# Mutating a nanobody against an InsJ-like helix-turn-helix protein

The target was the insertion element IS150 protein InsJ-like helix-turn-helix domain-containing protein from Actinomycetes, possibly a single domain of it.

Target sequence: MELTSQERAELQALVYSPDVVATVATRARIVLWHAEGRQKKDVAALAGVSRPTVDLWLNRYVTQGIAGLLDRPRGAGREQVPCPGRKLGR

Starting nanobody (VHH) sequence: EVQLVESGGGLVKPGGSLRLSCAASGFPFTLYTMAWFRQAPGKEREFVSAIDVFGDTYYADSVKGRFTISRDNAKNSLYLQMNSLRAEDTAVYYCAAAFLLPDDVEDPDDYKYWGQGTLVTVSS

Structure prediction before any mutation:
């Protein structure tokens, strides 16, 4: 995977920003480590995740760019958490 | 070193159209929610429109159906197409940027970077 200077800077901003949750920062690290030439098994070990998880985030980045590594906010106008009294399996 | 520079303001008759641009530099543009705010004389700054890092758009009720926000990440630019302009649209329009997603997209206090504004006057 080849990164432009701009793409690298965007990923580094996710890694080093204090406002980014750890899970998103890890996804950005996965892309950066792979782009440096590390094998997927080594990236998985560094990130503390499975190799399928490494594949997931690399594919998300290739198909969706940096937005593919982010989380959409919960409750984006459609989802409400019901009050207690829930039914399992629903 | 961060700059947001608005352009495209001017004088236009009611019912007319204008297209505003905001050129951004000095920050990773694709990671920022971008917004337009406006301030009429003697009034507080009010939300107009936003486009977030996912490309989702938001509009104040007063401009829905008349204004269209867009962004071009390759050019680090934000746009506002304003159609069917009315006298009450007269204001200084500001470009603003917030890292990732602001807590409240309509709250000016959630935006870190601001342009100096471009004046839009809608008058007969």
């Amino acid at each position: 995977m080849e990164l432009t200077s701009q793409e690298r800077a965007e990923l580094q901003a996710l890694v080093y920003s204090p406002d980014v949750v750890a899970t998103v920062a890890t996804r950005a690290r996965i892309v950066l480590w792979h782009a440096e030439g590390r094998q997927k098994k080594d990236v998985a070990a560094l990130a503390g995740v499975s190799r399928p998880t490494v594949d997931l985030w690399l594919n998300r980045y290739v198909t969706q760019g940096i937005a593919g590594l982010l989380d959409r906010p919960r409750g984006a106008g459609r989802e409400q958490v019901p009050c207690p009294g829930r039914k399992l399996g629903r | 070193e961060v700059q947001l520079v608005e352009s495209g303001g001017g004088l236009v008759k009611p019912g007319g159209s204008l297209r505003l641009s905001c050129a951004a530099s000095g920050f990773p543009f694709t990671l920022y929610t971008m917004a337009w705010f406006r301030q009429a004389p003697g009034k507080e700054r009010e939300f107009v429109s936003a486009i977030d890092v996912f490309g989702d758009t938001y509009y104040a009720d007063s401009v829905k159906g008349r204004f269209t926000i867009s962004r071009d990440n390759a050019k680090n630019s934000l746009y506002l197409q304003m159609n069917s302009l009315r006298a009450e649209d007269t204001a200084v329009y500001y470009c603003a940027a917030a890292f990732l997603l602001p807590d409240d997209v309509e709250d000016p206090d959630d935006y870190k970077y601001w342009g100096q504004g471009t004046l839009v006057t809608v008058s007969s």

Residues are numbered sequentially along each chain, not by an antibody scheme. All structures and effects on binding were computed predictions, not measurements.

The site combined helices and loops. In the binder's CDR1, P28, T30 and L31 met target helix residue E10, with L31 also reaching L14 and I66. In CDR2, V53, F54 and D56 covered the target loop from L70 to R72. In CDR3, F99 lay against the target's S17, D19 and V20, while L100 and L101 touched its L70 and P73, respectively.

## Design 1: F99N

The prediction for F99N was greatly impaired binding relative to the starting design, which remained the running best. Binder F99 had rested against target S17, D19 and V20, and with asparagine no reliable complex emerged. A small polar amide probably could not replace the ring's broad contact surface.

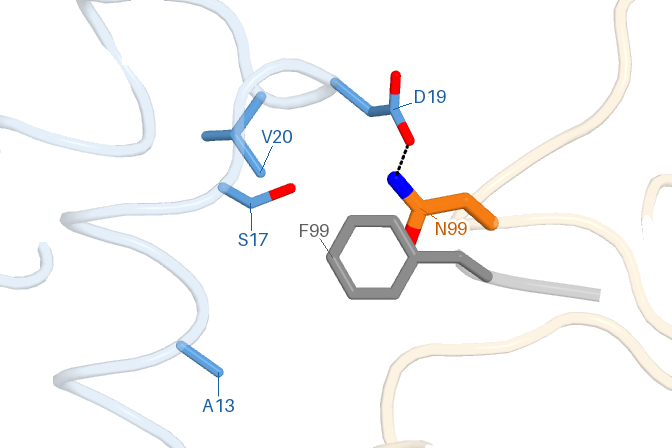
F99N, with the old side chain in gray, the new one in orange, and target A13, S17, D19 and V20 in blue. In every panel, a dashed line is a polar contact in that particular model; some don't hold up in repeat predictions, and the text doesn't count them.

## Design 2: F54R

The F54R variant was expected to bind far more weakly than the running best. Binder F54 had lain along target L70, D71 and R72, whereas the variant could not be placed with confidence. Arginine removed the aromatic ring and may have brought a positive charge too near target R72.

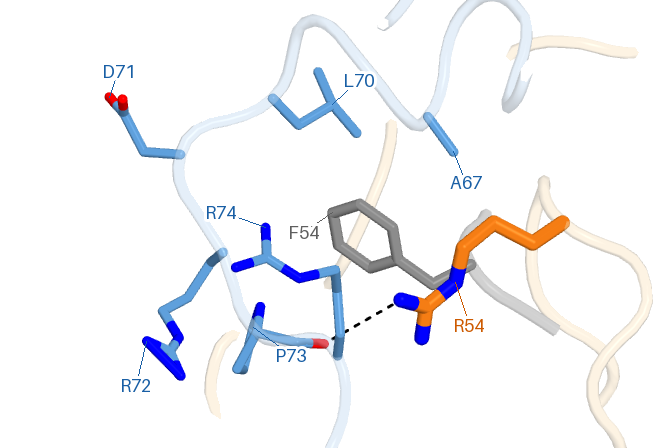
F54R beside target A67 and the stretch from L70 to R74.

## Design 3: L31E

L31E left the nanobody a much weaker binder in the model. Binder L31 had contacted target E10, L14 and I66, and glutamate gave no dependable pose. A carboxylate was presumably ill suited to a hydrophobic patch bordered by another acid.

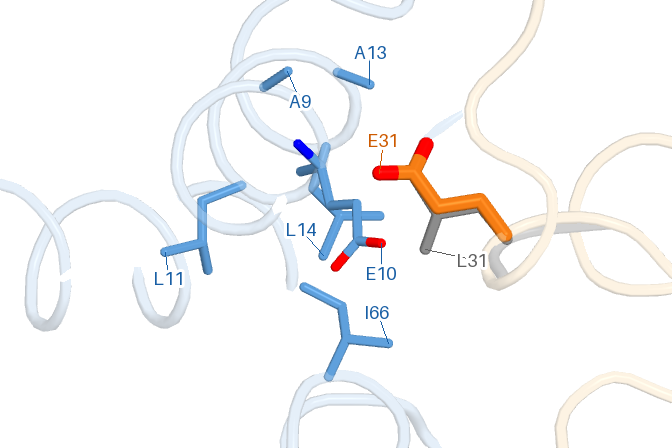
L31E laid onto the earlier design's pose, near target E10, A13, L14 and I66.

## Design 4: Y32R and D56S

For Y32R with D56S, the model returned sharply reduced binding. Binder Y32 had made no consistent target contact, while D56 had formed a salt bridge with target R72. The variant's placement was uncertain. Losing that charge pair was a plausible cause, although neither mutation was tested alone.

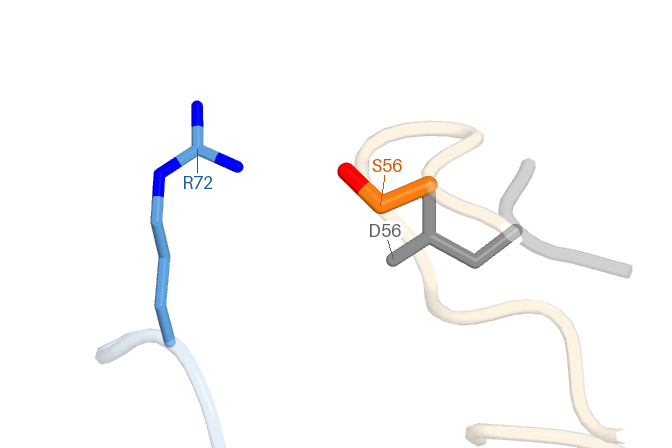
D56S next to target R72.

## Design 5: F27R

The F27R variant was predicted to bind more strongly than the running best and took its place. Neither phenylalanine nor arginine at this CDR1 position touched the target steadily. The binder shifted on the site, but direct contacts did not explain the gain. F27R was carried forward.

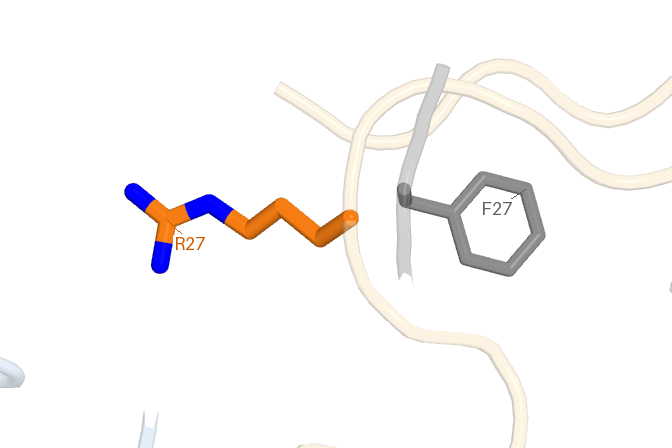
F27R, with no target residue close enough to be drawn.

## Design 6: F54Y and Y58D

Together, F54Y and Y58D made for a far weaker predicted binder. In the running best, binder F54 touched target A67, L70 and R72, and Y58 had no stable partner on the target. No convincing pose was found for the variant. The added hydroxyl, the new acid or both could have been responsible.

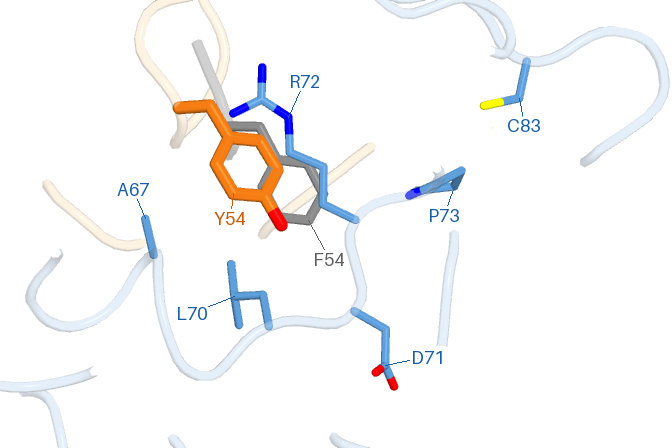
F54Y among target A67, L70, D71, R72 and P73.

## Design 7: P28Q

The computed result for P28Q was impaired binding. Binder P28 had sat against target A9 and E10, and glutamine met E10 and A13 in a shifted pose. Contact with the helix thus survived, suggesting that a polar amide was a poor match for this alanine-bearing face.

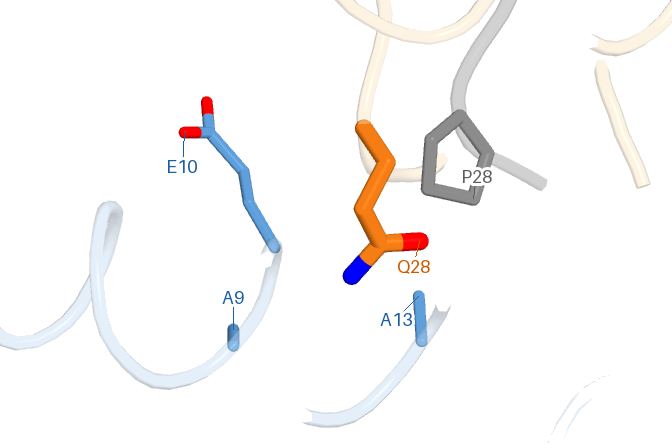
P28Q alongside target A9, E10 and A13.

## Design 8: T30V and L101M

The variant with T30V and L101M was expected to bind more tightly than the running best, and both mutations were kept alongside F27R. Binder T30 had hydrogen-bonded to target E10. Valine gave up that bond, stayed against E10 and also reached target I66. In CDR3, methionine touched target P73 as leucine had.

Exchanging threonine's hydroxyl for a methyl group may have suited the hydrophobic I66, but the gain could not be assigned to either mutation alone.

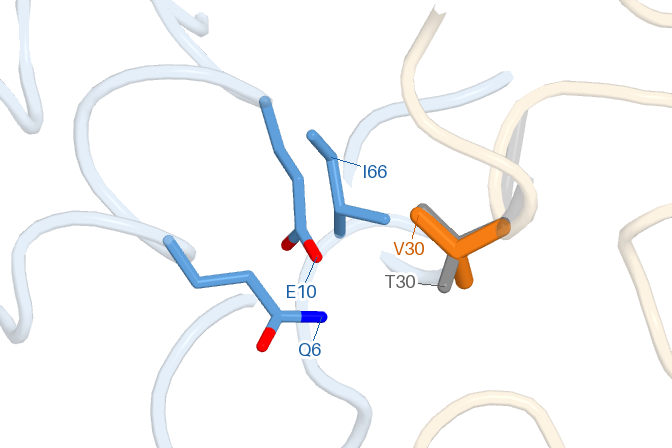
T30V with target Q6, E10 and I66.

## Design 9: L31I and D104R

L31I and D104R left the nanobody a much poorer binder by prediction. Binder L31 had nestled against target L14 and I66, whereas isoleucine only grazed E10, A13 and I66. Binder D104 had touched target K87, and arginine found no lasting contact. The pose moved, bringing binder P28 onto target A9 and binder L100 onto target L14.

Isoleucine branches closer to the backbone than leucine and may have fitted less well, while arginine may have been repelled by the lysine. These effects could not be separated.

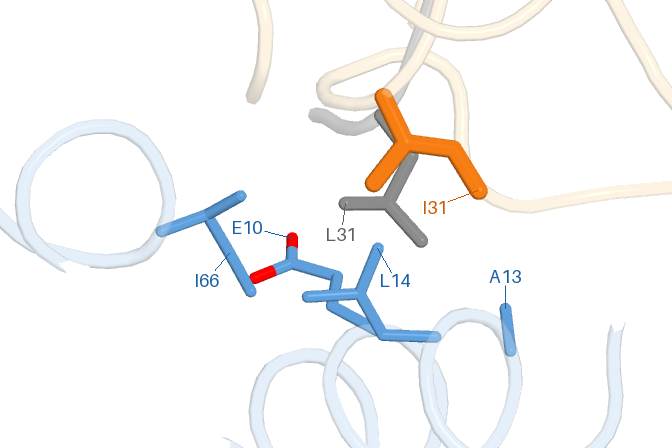
L31I near target E10, A13, L14 and I66.

## Design 10: P28L

The model indicated improved binding for P28L, which joined the running best. Leucine contacted target E10 and A13, as proline did in the preceding best. The pose adjusted, however, and binder R27 gained a hydrogen bond to target S5 and a backbone hydrogen bond to Q6. A larger nonpolar side chain probably covered this helix face better than either proline or the polar glutamine.

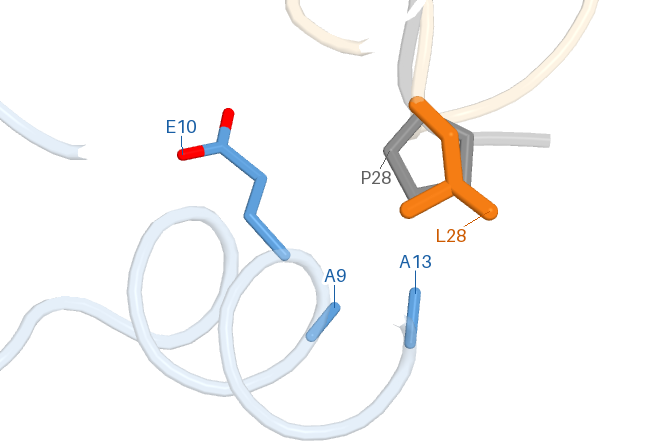
P28L beside target A9, E10 and A13.

## Design 11: V30N

The V30N variant was predicted to bind less well than the running best. Binder V30 had leaned on target E10 and I66, whereas asparagine hydrogen-bonded to E10 without reaching I66. As the pose shifted, binder L28 picked up target A9, but binder L31, F54 and F99 lost target L14, D71 and D19, respectively. The hydrogen bond apparently did not repay the lost packing.

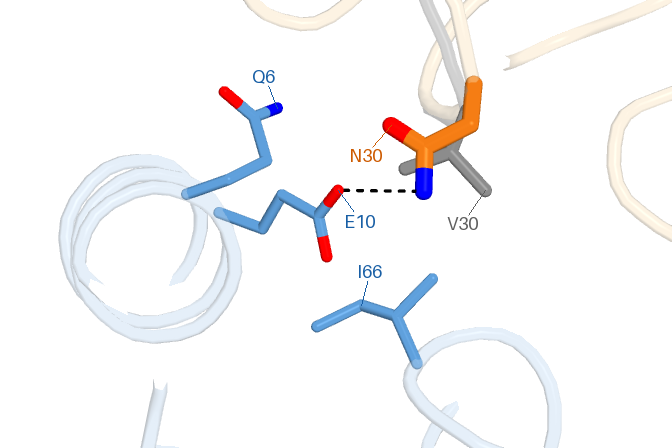
V30N near target Q6, E10 and I66.

## Design 12: R27L

R27L left the nanobody about as good a binder in the model, and R27 was retained. Arginine had engaged target S5 and Q6 through hydrogen bonds, while leucine made no persistent contact. The pose shifted, and binder L28 traded target A13 for A9. Those hydrogen bonds therefore seemed to contribute little, a reminder that a visible contact need not be an important one.

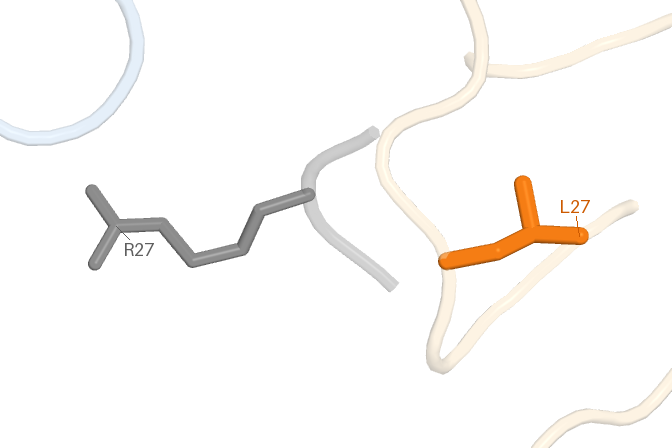
R27L, with the old binder laid onto the new pose and no target residue near enough to be drawn.

## Design 13: V53I and F54E

The prediction for V53I with F54E was severely impaired binding. Binder V53 had touched target L70, and F54 had spanned target A67, L70, D71 and R72. The variant had no trustworthy pose. Loss of the ring was a likely contributor, given the result for F54R, but the effect of V53I remained unknown.

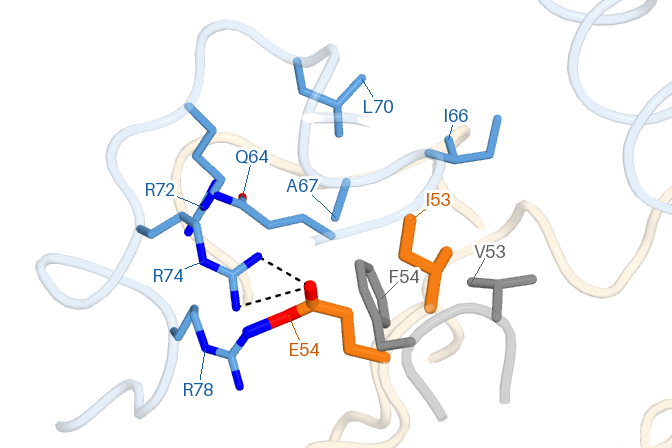
V53I and F54E with target I66, A67, L70 and R72.

## Design 14: L28I and F99E

The variant carrying L28I and F99E was expected to bind far more weakly than the running best. At binder position 28, isoleucine kept target E10 but lost A13. At position 99, the ring's contacts with target S17, D19 and V20 gave way to a negative charge close to the acidic D19.

In the shifted pose, binder R27 lost its hydrogen bonds to target S5 and Q6, and binder L31 lost target E10. Charge repulsion and poorer packing may both have contributed.

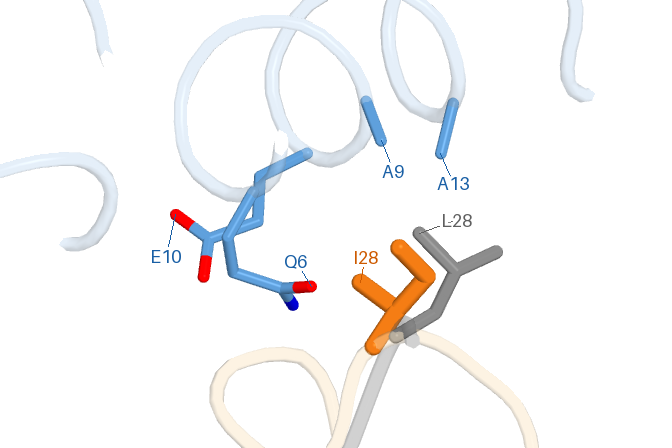
L28I alongside target Q6, A9, E10 and A13.

## Design 15: V53D

V53D produced a much weaker predicted binder. Binder V53 had rested on target L70, whereas aspartate formed salt bridges with target R72 and R78 in a different pose. Those charge pairs apparently could not compensate for giving up the nonpolar contact and the earlier arrangement.

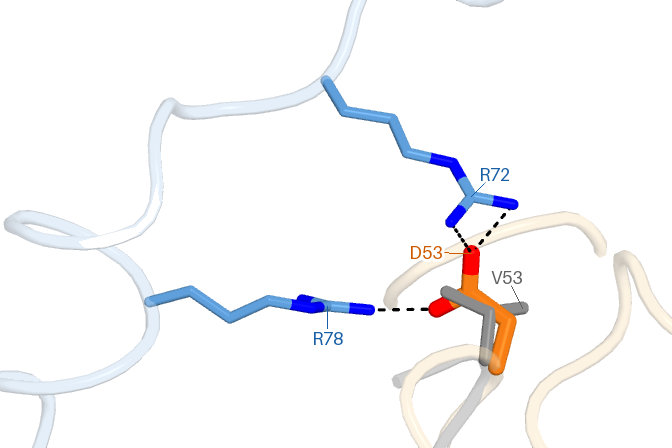
V53D with target R72 and R78, the old binder laid onto the new pose.

## Design 16: L31I and F54W

For L31I with F54W, the model gave a large loss of binding. Binder L31 had contacted target E10, L14 and I66, and binder F54 had covered target A67 and L70 through R72. The variant could not be positioned reliably. Both mutations preserved hydrophobic character, so shape probably mattered at one or both positions.

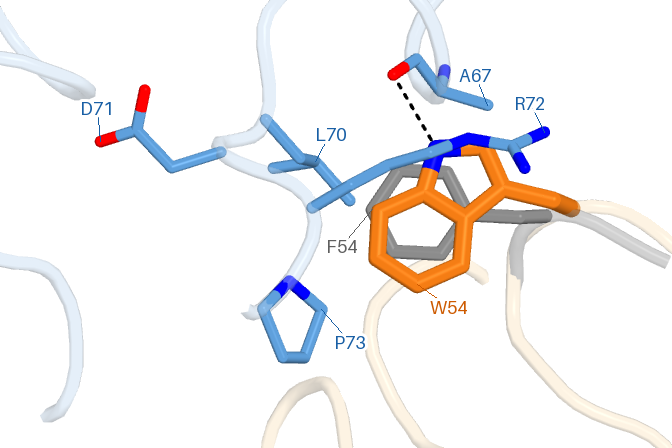
F54W beside target A67, L70, D71, R72 and P73.

## Design 17: F54D

The F54D variant was predicted to fall far below the running best in binding. No credible complex replaced the one in which binder F54 met target A67, L70, D71 and R72. Since both a positive and a negative residue had fared badly here, the loop seemed to favor the ring's nonpolar surface over a charged partner.

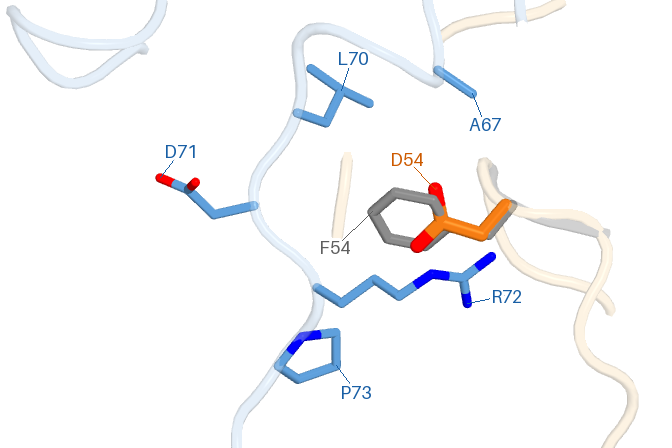
F54D laid onto the earlier design's pose, near target A67 and L70 through P73.

## Design 18: V30Y

V30Y left the nanobody a far weaker binder by computation. Binder V30 had fitted against target E10 and I66, and tyrosine yielded no well-defined pose. The large ring probably needed more room than this position offered.

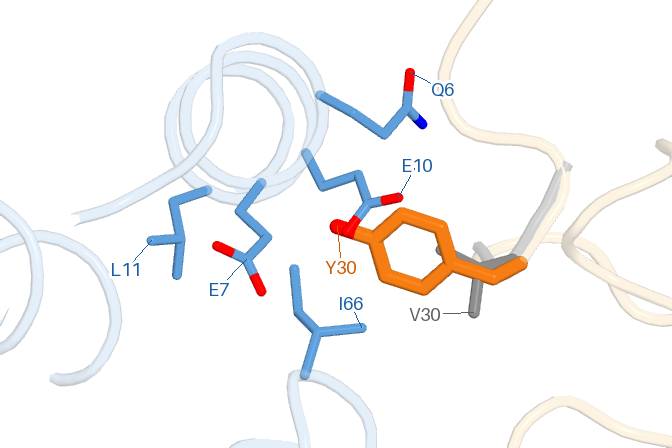
V30Y laid onto the earlier design's pose, among target Q6, E7, E10, L11 and I66.

## Design 19: R27K and L31F

The modelled outcome of R27K with L31F was greatly reduced binding. Binder R27 had hydrogen-bonded to target S5 and Q6, and binder L31 had touched target E10, L14 and I66. The variant's pose was unresolved. Because position 27 had tolerated leucine, crowding by F31 was the likelier cause, although it was not isolated.

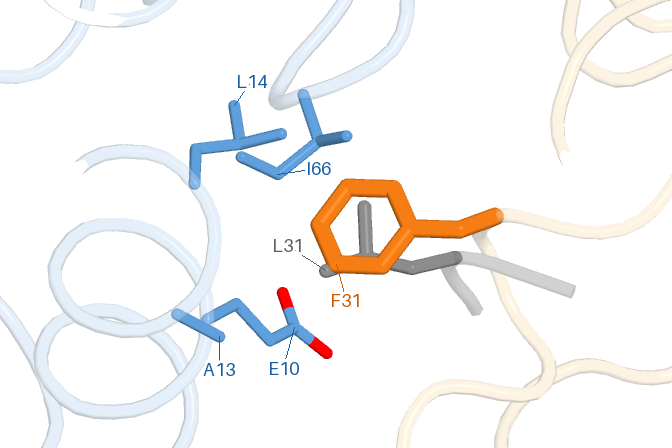
L31F with target E10, A13, L14 and I66.

## The final design and what the predictions favored

Design 10 was the overall best. It carried F27R, P28L, T30V and L101M, and was predicted to bind far better than the starting nanobody, with a confidently modelled interface.

Final sequence: EVQLVESGGGLVKPGGSLRLSCAASGRLFVLYTMAWFRQAPGKEREFVSAIDVFGDTYYADSVKGRFTISRDNAKNSLYLQMNSLRAEDTAVYYCAAAFLMPDDVEDPDDYKYWGQGTLVTVSS

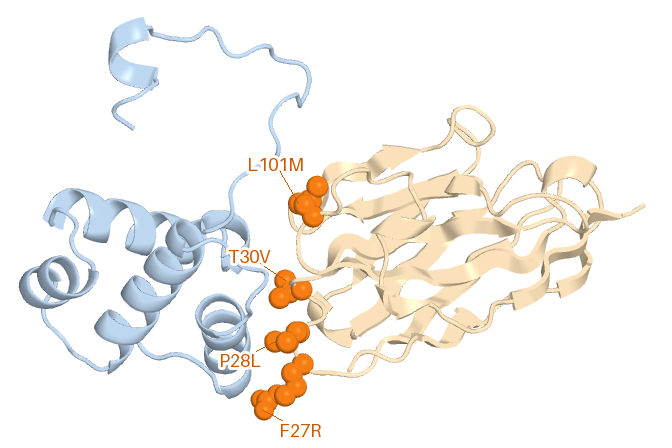
The whole final complex, with the target in pale blue, the binder in pale orange and the side chains that differ from the start as orange spheres.

The predictions favored closely fitted nonpolar side chains. In CDR1, these were leucine at 28 against target E10 and A13, a compact valine at 30 beside target I66, and leucine at 31 on target L14 and I66. Position 27 was more permissive: arginine did better than phenylalanine, and leucine later roughly matched it.

On the target's loops, the favored binder placed V53 and F54 around target L70, and F99 against target S17, D19 and V20. It also kept binder D56 paired with target R72, L100 on target L14 and L70, and M101 on target P73, although their individual contributions were not isolated.

The predictions argued against charge at binder positions 31, 53 and 54, polar amides at 28, 30 and 99, and a bulky ring at 30. Even conservative replacements of L31 and F54 fared badly, though they were tested only alongside other mutations. Overall, the model favored preserving hydrophobic fit over trading it for a new hydrogen bond or salt bridge.